Client: A lone phenylalanine stands out in this site, on a helix it shares with leucines and tyrosines. The target is an ArnR1-like winged helix-turn-helix domain-containing protein from unclassified Caldivirga.

Target sequence: MANEIPIISRYGARRGRRDRIETVMQILEHLSTGCSRPTRISLELGISYNRLTQVLRSLEELGLVRKDDCGYYVTRNGLMLLDAYRRFRTSLEVYGIKP

Starting minibinder, 94 residues: MSEEVREFLEEFGDYPQVRKLAERVLKSRDPEDAVKYFVLAVLDFMLIRLARDYGVPVDIILKIYRDLRRNNPDVMEEVDFEEFKRELRRVVSQ

Predicted complex (target, then binder):
């Protein structure tokens, strides 16, 4: 079992900031197993519908997701980002950093 | 490029190397280049957060940086390692 480096939060600074990247990755992870409609994504990930639709628009603009008859699906470029994130997470585990 | 995309990239603007990559997203005429620069910007930002907000030692961050390059050559090939290392040292100094 790898030794874990505790994640040490600076007082408050990390906490109030960014979930946008984590939100993006959660959406891409969900869509990597199949297309999904916004109502299902909102329910499964616990993201408000309004915030989700804003993020989905940004992802679509960047070409990371697309929409068709079954809902949203991840594109090849979206999978490229997700794969880079997964390797990053794997690298954290190799060095004992718990995300 | 939508206002949501610009707002997202502005959040990363406090770090010169990340800002440079984010500005390349906004300037790209080729969608594949834009995605490439966005991936690089996200990864560099996450590594800087590990150093600044989670206190991960710089030596470990640099090892992760090299591992990501080795395993993602198509995505990671245009990163200036010495510029990233300088930025990382600046972020962790007082």
């Amino acid at each position: 079992m790898a030794n874990e480096i505790p994640i040490i939060s600076r007082y408050g600074a990390r906490r109030g900031r960014r979930d946008r990247i984590e939100t993006v990755m959660q959406i891409l992870e969900h869509l990597s197993t199949g297309c999904s409609r916004p109502t299902r994504i909102s329910l499964e990930l616990g993201i408000s519908y309004n915030r989700l639709t804003q993020v989905l628009r940004s992802l679509e603009e960047l070409g990371l997701v697309r929409k068709d008859d079954c809902g949203y699906y991840v594109t090849r470029n979206g999978l490229m980002l997700l794969d880079a994130y997964r390797r990053f997470r794997t690298s954290l585990e190799v060095y004992g950093i718990k995300p | 490029m939508s206002e949501e995309v610009r707002e997202f990239l502005e959040e990363f603007g406090d770090y010169p190397q990340v800002r440079k990559l984010a500005e390349r997203v906004l300037k790209s005429r080729d969608p594949e280049d834009a995605v490439k620069y966005f991936v690089l910007a996200v990864l560099d930002f996450m590594l800087i957060r590990l150093a600044r907000d989670y206190g991960v030692p710089v030596d470990i961050i640099l090892k992760i940086y090299r591992d990501l390059r080795r395993n993602n050559p198509d995505v990671m090939e245009e990163v200036d390692f010495e510029e990233f290392k300088r930025e990382l040292r600046r972020v962790v100094s007082q």

Consultant: That is the target's F88, part of a greasy surface bordered by charged residues. All structures here are modelled, and every effect on binding is a computed judgment, not a measurement.

Client: Each change I name is in the binder. What about Y54W? Y54, in helix 3, has no steady contact with the target.

Consultant: It is computed to be neutral, so we keep the start as the working design. Tryptophan reaches target R10, Y11, I97 and P99, but covering this edge seems to add little.

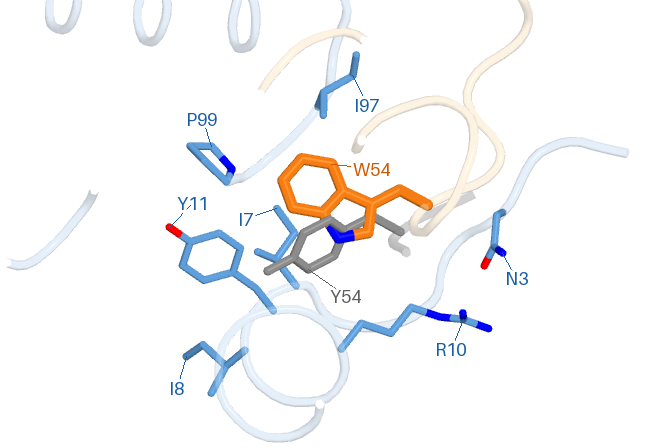
Y54W near R10, Y11, I97 and P99, with the old side chain gray, the new orange and target residues blue. The close-ups each come from a single predicted structure, whose polar contacts are dashed; the text follows the consensus of the predictions, so the two can differ.

Client: And F8M+V42N? F8 in helix 1 rests on target R20 and I21, and V42 in helix 3 on I21.

Consultant: The pair is computed to be unfavorable, and no reliable binding pose emerges. A polar amide may suit I21 poorly, though either change could be responsible.

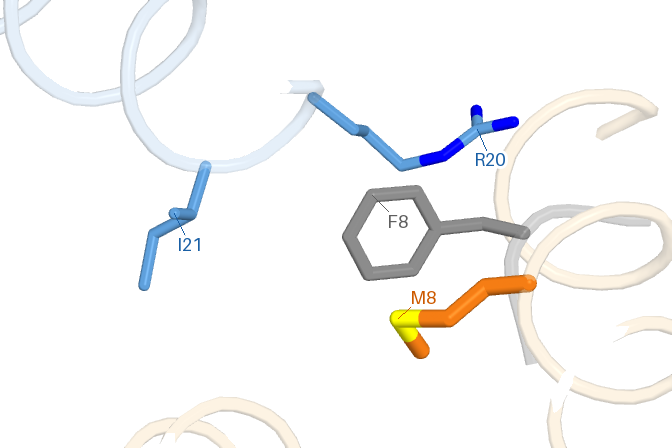
F8M beside target R20 and I21.

Client: F38 in helix 3 sits against target L62, L64 and L81. What does F38E do?

Consultant: Its effect is computed to be unfavorable, leaving the binder's placement uncertain. Burying a charge among leucines probably costs its hydration with nothing in return.

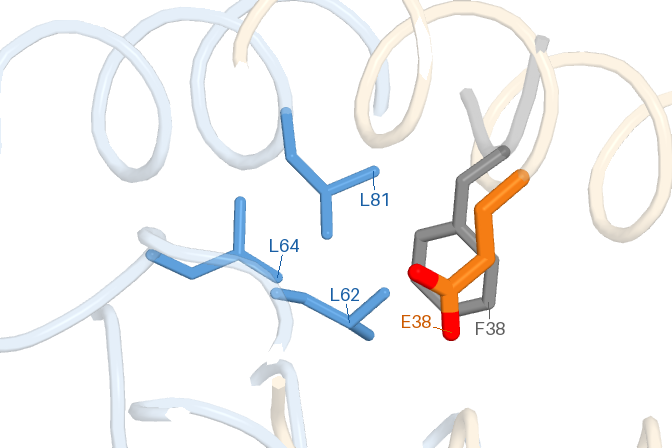
F38E overlaid on the earlier pose, with target L62, L64 and L81.

Client: How about F38Y+V42S, at the positions touching those leucines and I21?

Consultant: Together they are computed to be unfavorable, with no dependable pose. Both bring hydroxyls to an oily surface, a plausible cost that I can't divide between them.

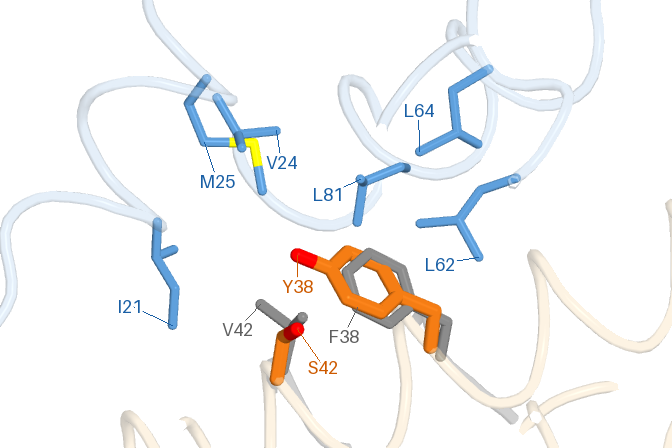
F38Y+V42S overlaid on the earlier pose, with target I21, L62, L64 and L81.

Client: L47 in helix 3 leans on target F88. What happens with L47M?

Consultant: This one is computed to be favorable and enters the working design. Methionine only grazes F88, while binder M1 picks up target L62. The contacts don't clearly explain the gain.

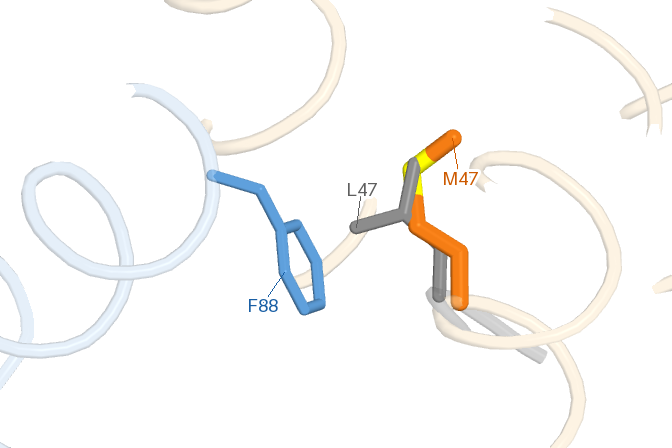
L47M beside target F88.

Client: What about F12D? F12, in helix 1, covers target I21.

Consultant: Aspartate is computed to be strongly unfavorable, and the model cannot place the binder with confidence. A short, charged side chain is presumably a poor cover for isoleucine.

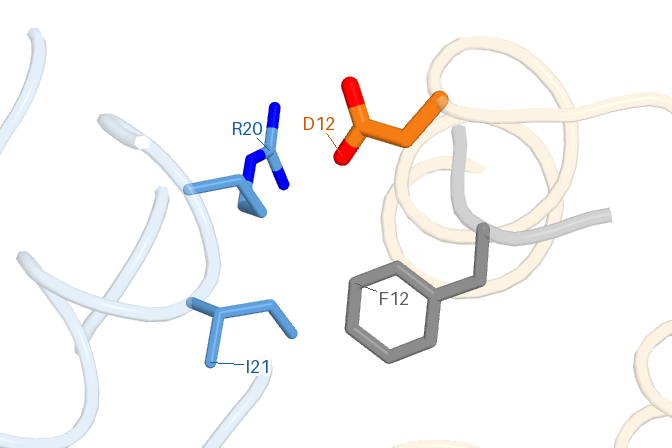
F12D overlaid on the earlier pose, with target R20 and I21.

Client: P31 in helix 3 just brushes target N77. How does P31H fare?

Consultant: It is computed to be unfavorable. Histidine meets target L62 and G63, but binder V35, L43 and Y54 lose target M80, F88 and Y11, respectively. The larger ring may nudge the whole helix.

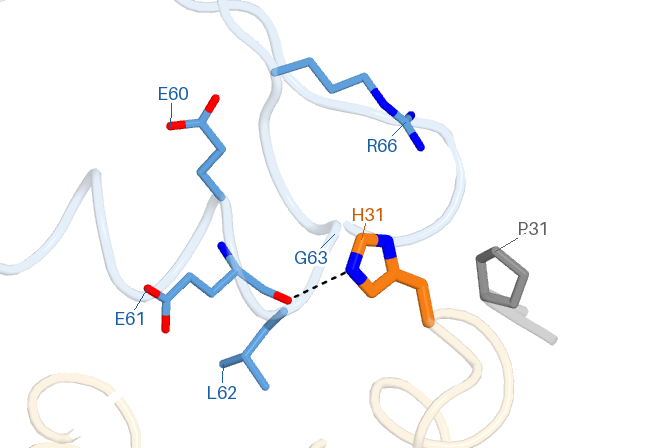
P31H near target L62 and G63.

Client: And F8G? In the working design, F8 touches target R20, V24, S58 and L62.

Consultant: The change is computed to be highly unfavorable, with no trustworthy pose. Glycine probably leaves that hollow empty and may loosen helix 1.

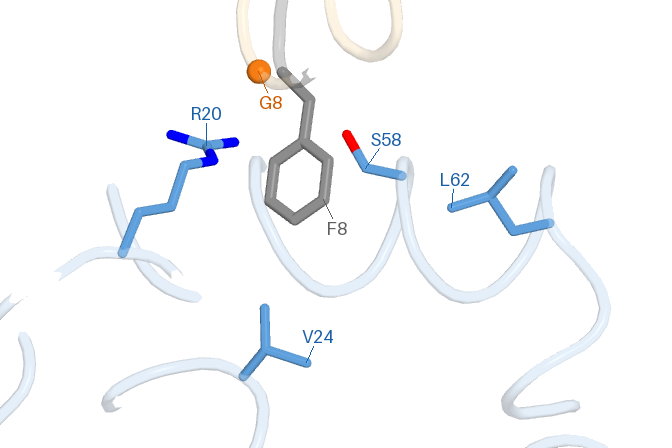
F8G with target R20, V24, S58 and L62.

Client: N71 in helix 4 lies against target R87 and forms a backbone hydrogen bond with it. What of N71Q?

Consultant: Here it is computed to be unfavorable. Glutamine still touches R87 but lacks the bond, and binder F8 loses target L62. A small shift in seating might account for this.

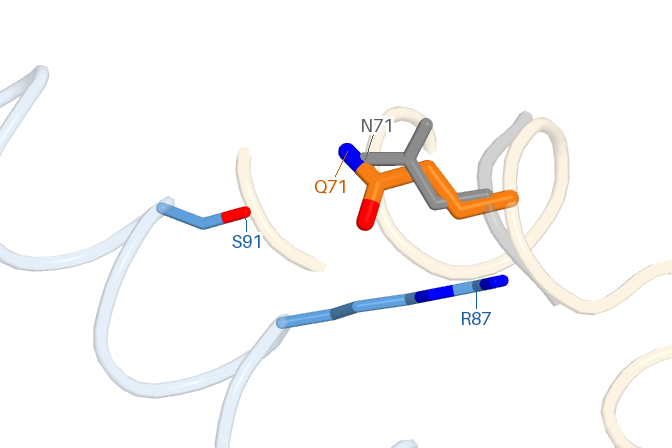
N71Q near target R87 and S91.

Client: What about E4L+N72A? E4 in helix 1 forms a salt bridge with target R57, and N72, in a loop, skims target R87.

Consultant: That variant is computed to be unfavorable, and its pose is uncertain. Both changes remove polar groups near arginines, but I can't single out a cause.

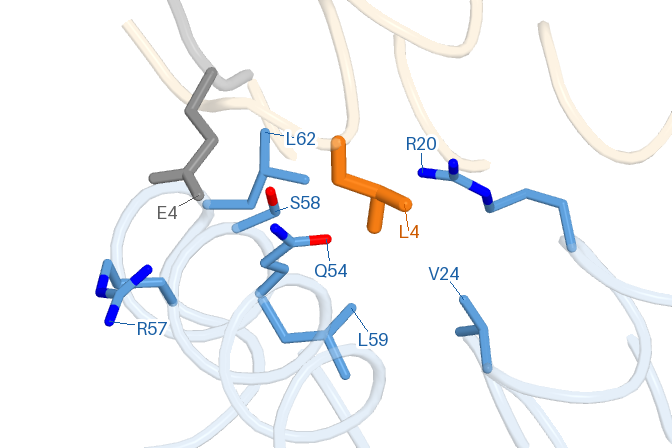
E4L overlaid on the earlier pose, with target Q54, R57 and S58.

Client: And F8L+V39I? F8 occupies the hollow at target R20, V24, S58 and L62, while V39 in helix 3 touches target L81.

Consultant: They are computed to be strongly favorable, and both join the working design. L8 keeps R20 and V24, and I39 spans M80 and L81. Binder M1 moves from target L62 to E61, and binder E4 gains Q54 and S58, though binder E11 loses its salt bridge to R20 and M46 leaves I21. Reshaped hydrophobic packing may seat the helices better, but neither change earns the credit alone.

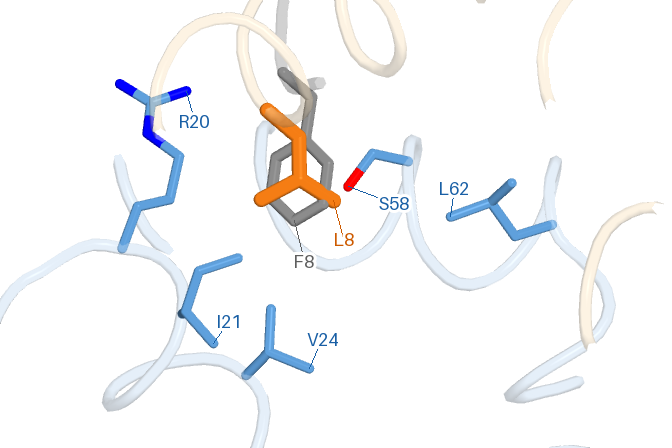
F8L with target R20, V24, S58 and L62.

Client: E4 now rests on target Q54, R57 and S58. What does E4P do?

Consultant: The swap is computed to be neutral and isn't kept. Proline retains R57 and S58, and binder L8 gains S58. Helices often tolerate proline in their first turn, and the charge appears dispensable.

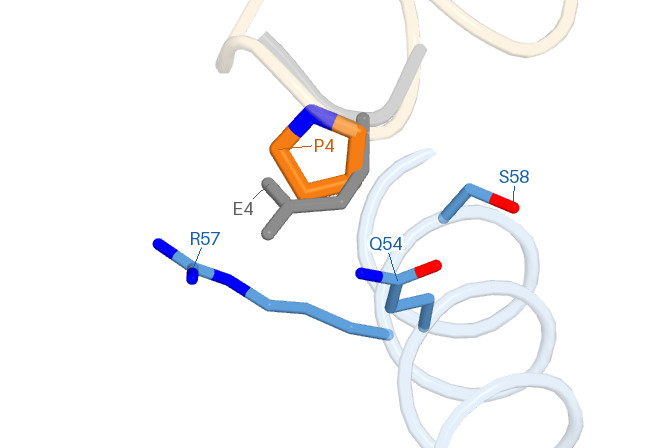
P4 from the change E4P, with target Q54, R57 and S58.

Client: How about M47F+D67K? M47 lightly touches target F88, and D67 in helix 4 grazes target S91 and Y95.

Consultant: This combination is computed to be very unfavorable. F47 settles on F88, but binder I64 and L68 lose it, and K67 finds no steady partner. The ring may crowd out its neighbors, although the charge reversal could also matter.

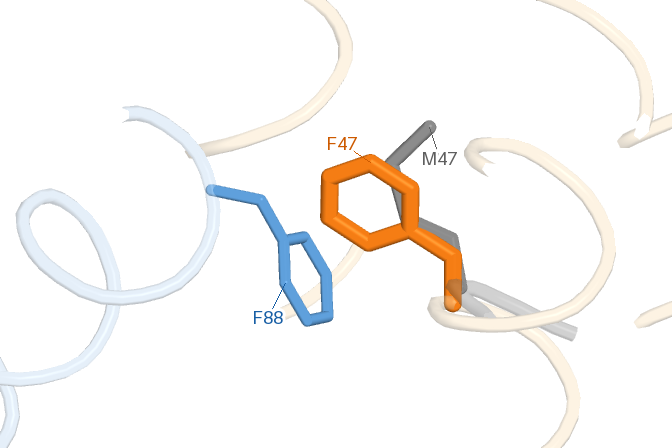
M47F beside target F88.

Client: And V42H+L50K? V42 contacts target I21, and L50, also in helix 3, lies on target F88 and L92.

Consultant: The effect is computed to be unfavorable by a wide margin. H42 touches target I21, M25 and Y85. K50 leaves F88 and L92 for I97 and P99, hydrogen bonding to the K98 backbone. These contacts probably don't repay putting polar groups where hydrophobic ones sat, with the blame unresolved between them.

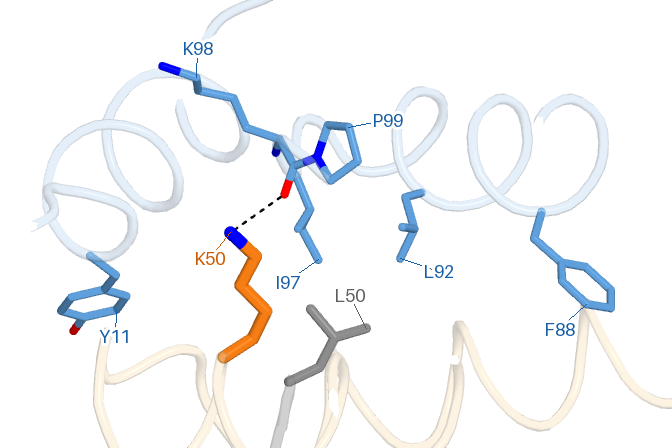
L50K with target F88, L92, I97, K98 and P99.

Client: Y54 now makes glancing contact with target I7 and Y11. What about Y54R?

Consultant: Arginine is computed to be favorable, so it goes into the working design. It hydrogen bonds to the backbone of target K98, and binder M1 regains target L62. Since tryptophan made no difference, this edge may prefer a long hydrogen bond donor to aromatic bulk.

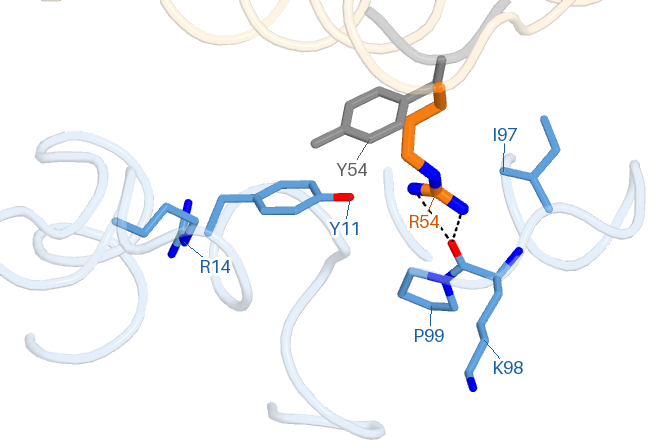
Y54R near target I97, K98 and P99.

Client: Loop residue N72 brushes target D83, A84 and R87. How does N72M fare?

Consultant: It is computed to be neutral and is left out. Methionine lies on A84 and R87, and binder L43 gains target F88. Binder E32 loses its hydrogen bond to target N77 and V42 loses L81, so the effects may cancel.

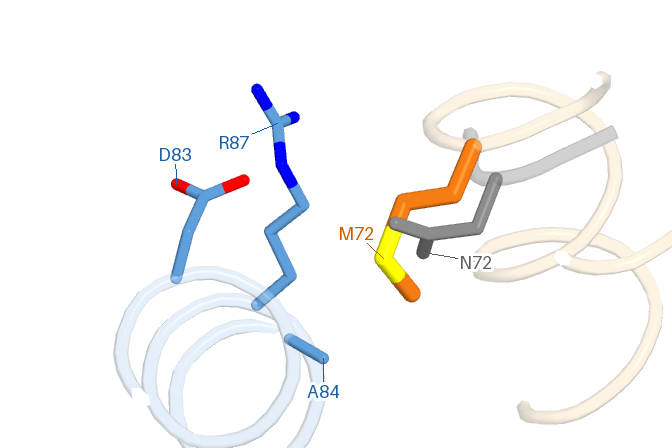
N72M with target D83, A84 and R87.

Client: What about N71Q in this working design, where N71 simply rests on target R87?

Consultant: Now it is computed to be neutral, and we keep asparagine. This time glutamine has the backbone hydrogen bond with R87, without a gain. The same change can evidently depend on its surroundings.

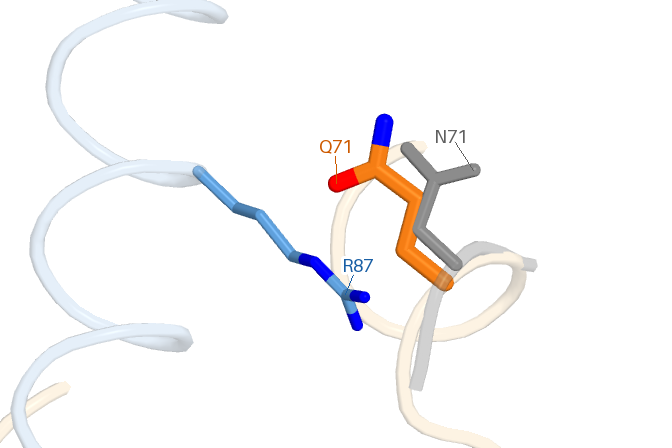
N71Q beside target R87.

Client: And E4D? E4 touches target Q54, R57 and S58, with a salt bridge to R57.

Consultant: Shortening it is computed to make little difference, so glutamate stays. Aspartate keeps the bridge and S58 but loses Q54. Binder E7 gains a bridge to target R20, while F45 loses I21. Position 4 seems to allow some latitude.

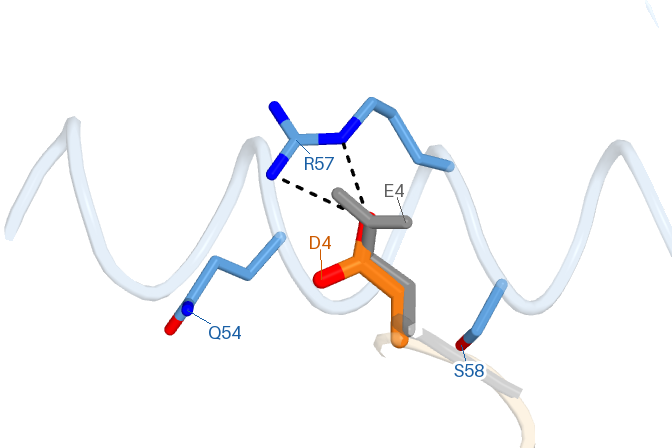
E4D with target Q54, R57 and S58.

Client: V56, in a loop, contacts target I97. What does V56Y do?

Consultant: Tyrosine is computed to be unfavorable and isn't adopted. It still touches I97, so the contacts offer no explanation.

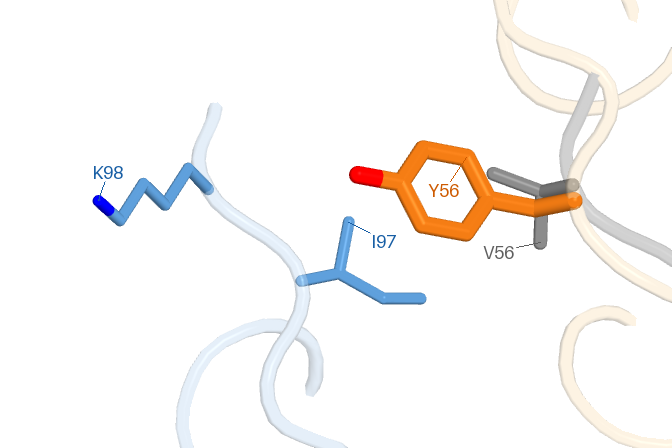
V56Y near target I97 and K98.

Client: Which design comes out best overall?

Consultant: The one carrying F8L+V39I+L47M+Y54R. It is computed to be far more favorable than the start, with a confidently modelled interface.

Final sequence: MSEEVRELLEEFGDYPQVRKLAERVLKSRDPEDAVKYFILAVLDFMMIRLARDRGVPVDIILKIYRDLRRNNPDVMEEVDFEEFKRELRRVVSQ

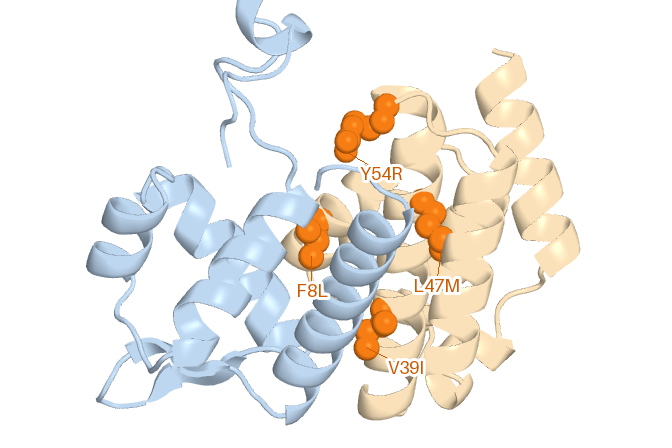
The final complex, with the target pale blue, the binder pale orange and side chains that differ from the start as orange spheres.

Client: So what does this target want from a binder?

Consultant: The predictions favor a hydrophobic core. Binder L8 fits against target R20 and V24, F12 and V42 cover I21, F38 meets L62, L64 and L81, and I39 spans M80 and L81. Around target F88, they favor methionine at binder 47 alongside M46, L50, I64 and L68. At the edge, they favor arginine at binder 54, reaching the target's K98 backbone, while binder 4 accepts glutamate, aspartate or proline.

They argue against acids at binder 12 and 38, glycine at 8, histidine at 31 and tyrosine at 56. Polar residues at 42 or 50 and phenylalanine at 47 also look risky, though they appear only in paired changes. Extra contacts alone don't reliably improve predicted binding, especially when existing hydrophobic packing is lost.